User: The target is antibiotic biosynthesis monooxygenase from Pseudomonas.

Target sequence: MSSPAINTVQIRAAQGRSDELGQRLTTLLATLGAAPGCLAYSARRDAGDPLHWTVRGQWRSAAEMQAHFRLPAAQGFIDLLASRLACALDFDH

Starting minibinder: SVVRVSVRLRELGDTPAERAAIDPARPGVPVALDLSLETADGRVRRRSSKRPIYLDPADPRYAVFREKVFAFLADAPRDGRPREI

This is the structural model for those sequences.
């Protein structure tokens, strides 16, 4: 029995867009939370930096965690950049 | 092994060289894409787009851009090499 795997995405909101980014993250993570093996997937705004969001996923296995990045819905992270809600994404392994 | 993948969009137009590279007939926001991969040994490999990318969801080339960046994110932990954009 292995411990759950964890992924983290650090997201920097564009100036003036942090509240809207948070709303979009809620929608994106609700969809990704249905992925096989997902135990939880949430976003939290940094109390010390309102432009900084930490997204954290908890997974039954590392294989399922890695595989969800191949789901079409995971393209939603790229949409955050393309819509200019976010200016930087850091995917931590 | 890859421990961090970073993606940044940088809006173009701040310098004369950037403005000269922008096609004013193209709709969409002109950006550069900056990618980096950090491996467990602390090495960082970087790639940046060579030509402006125009963010226009109605443009068929936006779908190609989205797929290329997504493939980079999906494959980077196994490959360790940034793809050209």
């Amino acid at each position: 029995m292995s411990s759950p795997a964890i992924n983290t995405v650090q997201i920097r909101a564009a100036q003036g867009r942090s509240d809207e980014l948070g709303q979009r993250l809620t929608t994106l993570l609700a969809t990704l939370g249905a992925a096989p093996g997902c135990l939880a997937y949430s976003a939290r705004r940094d109390a010390g930096d309102p432009l900084h969001w930490t997204v954290r996923g908890q997974w039954r296995s590392a294989a399922e965690m890695q595989a969800h990045f191949r789901l079409p819905a995971a393209q939603g992270f790229i949409d955050l950049l393309a819509s200019r809600l976010a200016c930087a994404l850091d995917f931590d392994h | 092994s890859v421990v961090r993948v970073s993606v940044r969009l940088r809006e173009l137009g701040d310098t004369p060289a950037e403005r000269a590279a922008i096609d004013p007939a193209r709709p969409g926001v002109p950006v550069a894409l900056d990618l980096s991969l950090e491996t467990a040994d602390g090495r960082v490999r970087r790639r940046s787009s060579k030509r402006p990318i125009y963010l226009d969801p109605a443009d068929p080339r936006y779908a190609v851009f989205r797929e290329k960046v997504f493939a980079f994110l999906a494959d980077a932990p196994r490959d360790g090499r940034p793809r050209e954009i």

All structures and binding effects here are computed, with nothing measured experimentally.

In round one, which way does binding move with V3Y and E11D?

Model: Predicted binding stays flat, so the starting design remains the current lead. On the binder's first strand, Y3 keeps valine's backbone pairing with target H93, adding packing there and hydrogen bonds to target Q66 and H93. In a loop, the shorter D11 preserves the salt bridge to target R84. The added contacts bring no evident benefit.

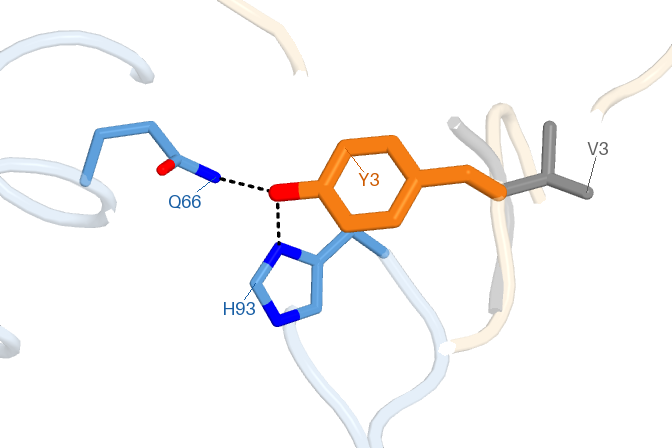
V3Y, with the old side chain gray, the new one orange, and target Q66 and H93 blue. Only one of the repeated predictions is pictured each time, with dashes for its possible hydrogen bonds; the description keeps to bonds found in a majority of the models.

User: What is the expected outcome of F70Y?

Model: Likely comparable to the current lead, which stays. Either ring, on the binder's second helix, rests against target F69, R70, A74 and Q75. Tyrosine adds a hydrogen bond to the backbone of target L71, without apparent gain.

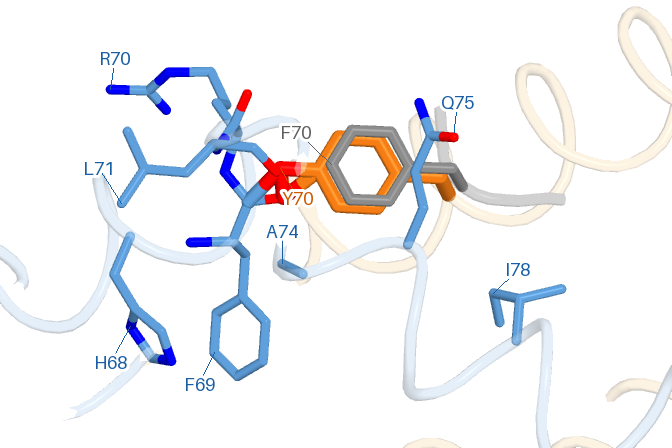
F70Y among target F69, R70, L71, A74 and Q75.

User: Does F70L favor or disfavor complex formation?

Model: Neither, in the prediction, so F70 stays. Leucine covers a smaller patch, target Q75 and I78, which suggests that this design can manage without an aromatic ring here.

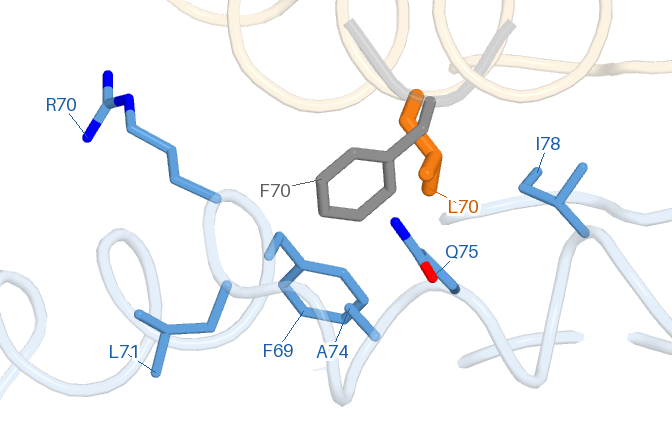
F70L near target F69, A74, Q75 and I78.

User: Would the binder hold on more firmly with E11D and P77T?

Model: No, its predicted grip is about the same, and neither mutation is kept. D11 again pairs with target R84. In the second helix, threonine gives up proline's contact with target Q66, which appears dispensable.

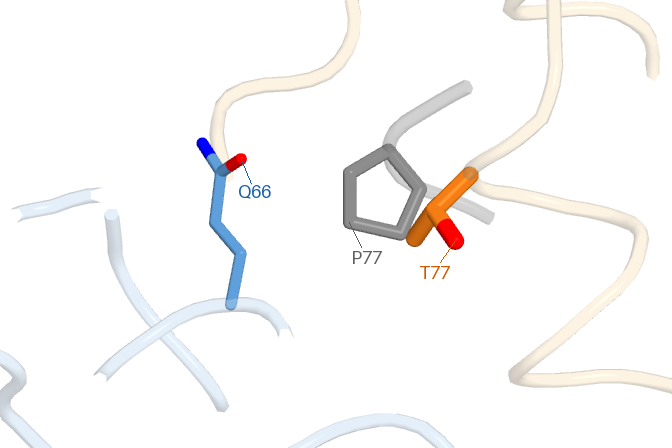
P77T beside target Q66.

User: Are E67R and P77G predicted to strengthen or weaken binding?

Model: They are predicted to strengthen it, and both enter the current lead. In the second helix, position 67 has no stable target contact before or after, and glycine loses proline's contact with target Q66. Binder Y62 gains a hydrogen bond to the backbone of target S83, but the contacts do not clearly explain the improvement or single out either mutation.

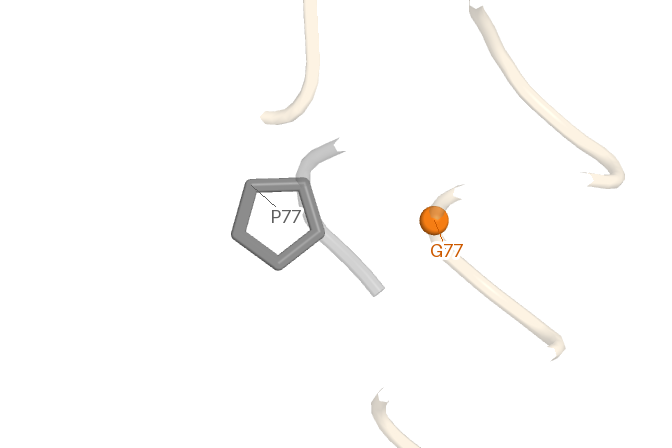
P77G, with the old binder overlaid on the new pose and no target residue near enough to draw.

User: In round six, where does binding go with S6N and L55M?

Model: Downward in the prediction, so both are dropped. First-strand S6 hydrogen-bonds to target D90, whereas asparagine bonds to the backbone of target L89. On the fourth strand, methionine lies against target A82 and R84 as leucine does. Binder Y62 also loses its bond to target S83. The rearranged hydrogen bonds may be the cost.

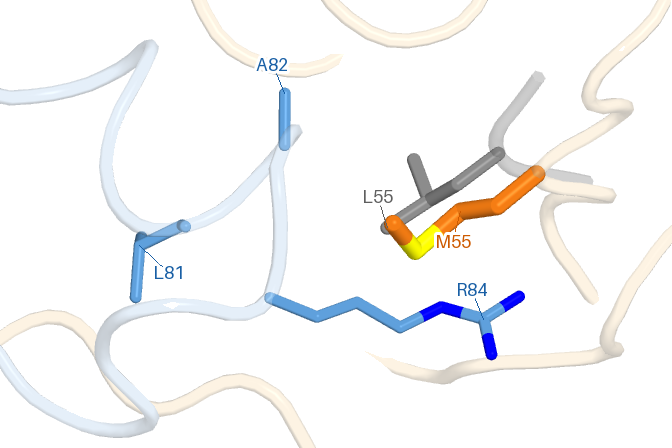
L55M near target L81, A82 and R84.

User: How should V5L with G42D compare with the current lead?

Model: Binding is predicted to be impaired, and neither is kept. L5 retains valine's backbone pairing with target F91 and adds packing there. Position 42, on the third strand, has no lasting target contact either way. Leucine might crowd the paired strands, or aspartate might strain the fold.

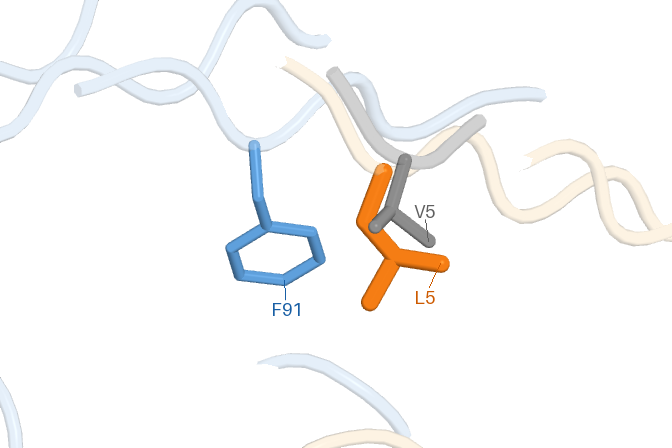
V5L beside target F91.

User: Is complex formation favored by V7A and R10P?

Model: Favored, according to the model, and both join the current lead. First-strand A7 keeps the backbone bond to target L89 but loses valine's contact with target L81. Loop position 10 engages no target residue consistently, before or after. Binder V2 and V3 gain contacts with target H93, and V5 with target F91. A smaller side chain may let the strand settle, though proline could also contribute.

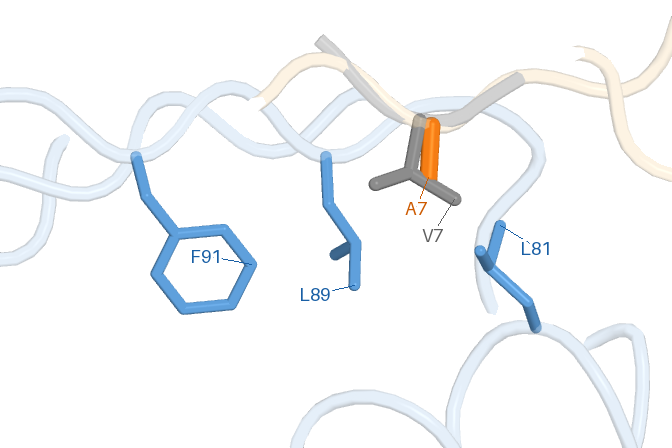
V7A with target L81, L89 and F91.

User: Would A7V and F70L give a firmer hold?

Model: No, the predicted hold is far weaker, and the current lead stands. V7 touches target L81 again, while L70 keeps target A74 and Q75 but loses phenylalanine's contacts with target F69, I78 and F91. The pose shifts. Both added bulk on the strand and lost hydrophobic packing could matter.

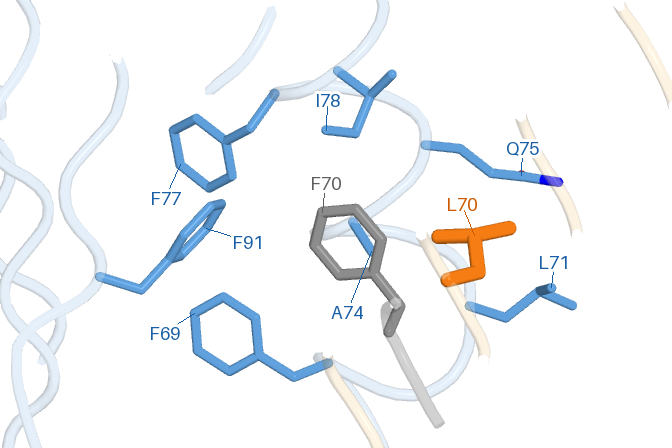
F70L among target F69, A74, Q75, I78 and F91.

User: Do R4E and D75E strengthen or weaken predicted binding?

Model: They are predicted to weaken it and are discarded. On the first strand, R4 forms a salt bridge with target D92, whereas glutamate only grazes target F91 and D92. Second-helix E75 preserves the salt bridge to target R70. Placing an acid near the target's acidic strand is a plausible cause.

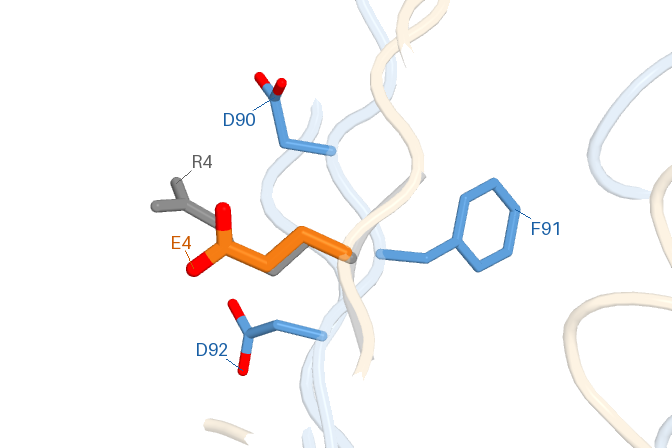
R4E beside target D90, F91 and D92.

User: In round eleven, which direction does binding take with F70Y and A76M?

Model: Steeply downward, as modelled, so neither is kept. Y70 gains a hydrogen bond to the backbone of target A74 but loses phenylalanine's contact with target F91. In the same helix, A76 only skims target Q66, whereas M76 makes a backbone hydrogen bond to it and rests against target H93. F70Y alone is neutral in the starting design, so the cost may come from methionine or from losing the F91 contact that F70 has since acquired.

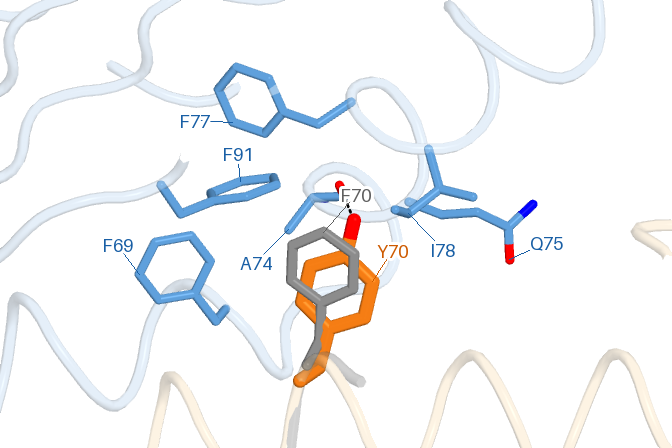
F70Y among target F69, A74, Q75, I78 and F91.

User: What is expected from A25R?

Model: Binding is expected to improve, so R25 joins the current lead. Neither alanine nor arginine at this loop position contacts the target stably, and binder R4 loses its salt bridge to target D92. The contacts leave this gain unexplained.

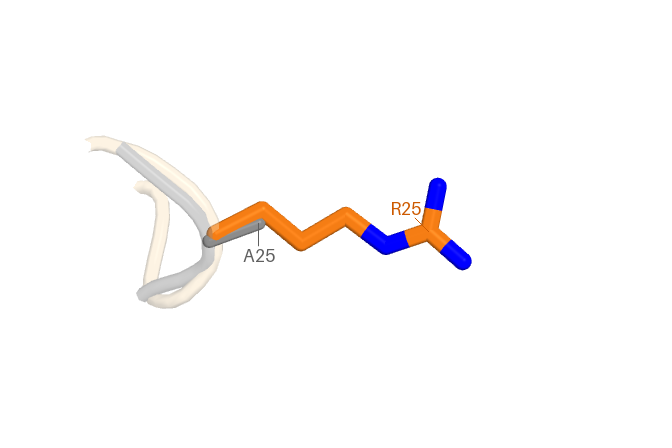
A25R, with no target residue close enough to show.

User: Do A74L and P82L favor or disfavor the complex?

Model: The prediction favors it, and both are carried forward. In the second helix, position 74 trades alanine's contact with target R70 for leucine's with target F69, a plausible hydrophobic match. Loop position 82 makes no persistent target contact either way, and binder R4 regains its salt bridge to target D92. Neither mutation's share is isolated.

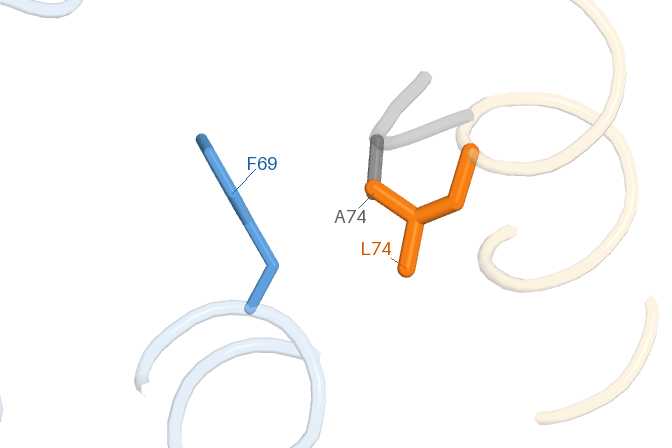
A74L near target F69, with the old binder overlaid on the new pose.

User: Would V5L and R67F tighten the binder's grip?

Model: No, the predicted grip loosens, so neither stays. Position 5 switches its backbone partner from target F91 to H93, and binder V3 loses its own pairing, suggesting that the strand slips. F67 only brushes target Q75, where arginine packs against it. Either change could contribute.

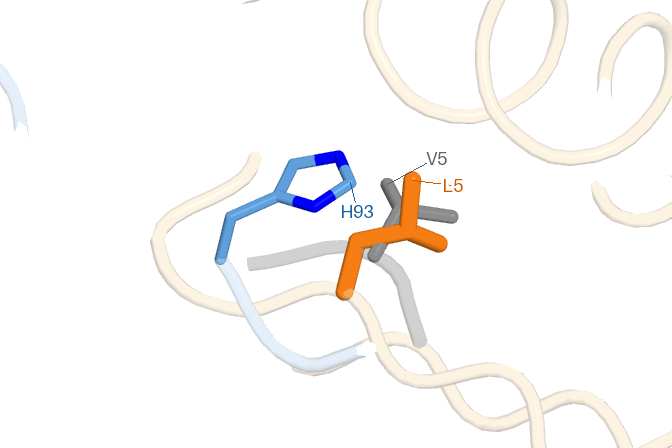
V5L near target H93, with the old binder superimposed on the new pose.

User: Is A7V alone predicted to strengthen or weaken binding?

Model: It is predicted to weaken it greatly, so A7 stays. Valine keeps the backbone bond to target L89 and reaches target L81, while binder L9 leaves that residue for target C87. This single mutation shows that alanine matters here, perhaps because branched valine displaces L9 from a better packing arrangement.

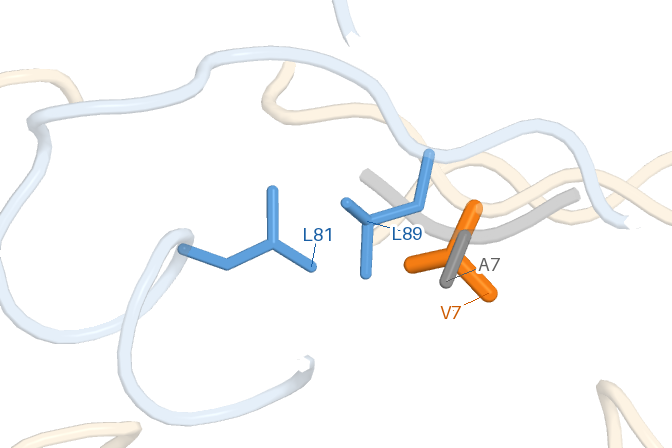
A7V beside target L81 and L89.

User: How does binding move with V3R and A7V?

Model: Downward, by prediction, leaving the current lead unchanged. R3 preserves valine's backbone pairing with target H93. V7 again meets target L81 as binder L9 moves to target C87, consistent with the same displacement.

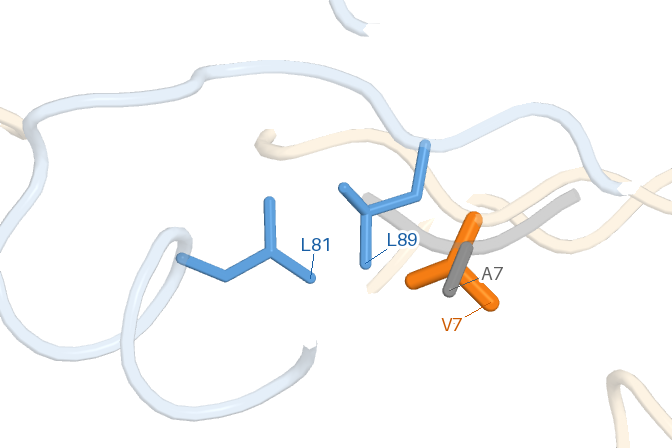
A7V with target L81 and L89.

User: What is the expected outcome of V3Y with Y62W?

Model: Binding is expected to be sharply impaired, and both are rejected. Y3 keeps its backbone bond and adds packing against target H93. In the second helix, W62 retains contact with target A82 and adds target I78, but forfeits tyrosine's hydrogen bond to target D79. Since V3Y appears in an earlier neutral pair, Y62W is the likelier cause, though it is never tested alone.

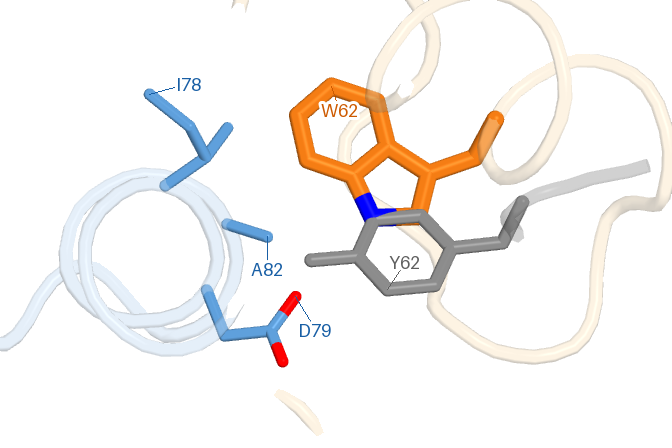
Y62W near target I78, D79 and A82.

User: Which design is best overall, and what does this target want?

Model: The best carries V7A, R10P, A25R, E67R, A74L, P77G and P82L. It is predicted to bind far better than the start, with a confidently modelled interface.

Its sequence: SVVRVSARLPELGDTPAERAAIDPRRPGVPVALDLSLETADGRVRRRSSKRPIYLDPADPRYAVFRRKVFAFLLDAGRDGRLREI

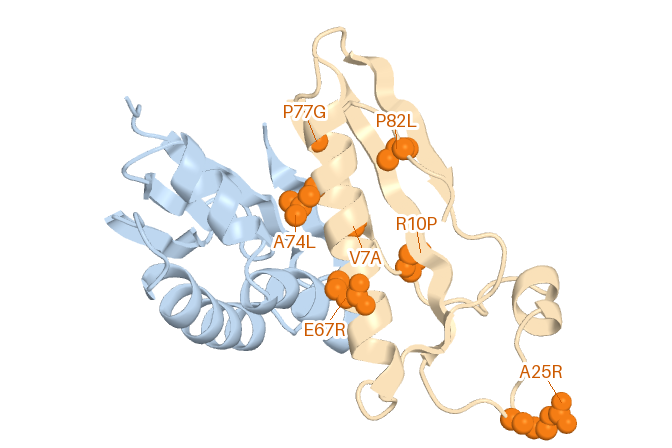
The whole final complex, with the target pale blue, the binder pale orange, and side chains that differ from the start as orange spheres.

The predictions favor a binder strand whose positions 3, 5 and 7 pair with the backbone of target H93, F91 and L89. They prefer small alanine at 7 and keep valine at 5, with R4 and S6 meeting the target's acidic D92 and D90, and L9 against target L81. On the binder's second helix, they favor Y62 and R66 as polar partners for target D79, and hydrophobic V69, F70, L73 and L74 over the patch around target F69, I78 and F91.

They argue most clearly against valine at 7. Leucine at 5, glutamate at 4, asparagine at 6, tryptophan at 62 and replacing F70 in the improved designs also look unfavorable, though that evidence comes only from paired mutations.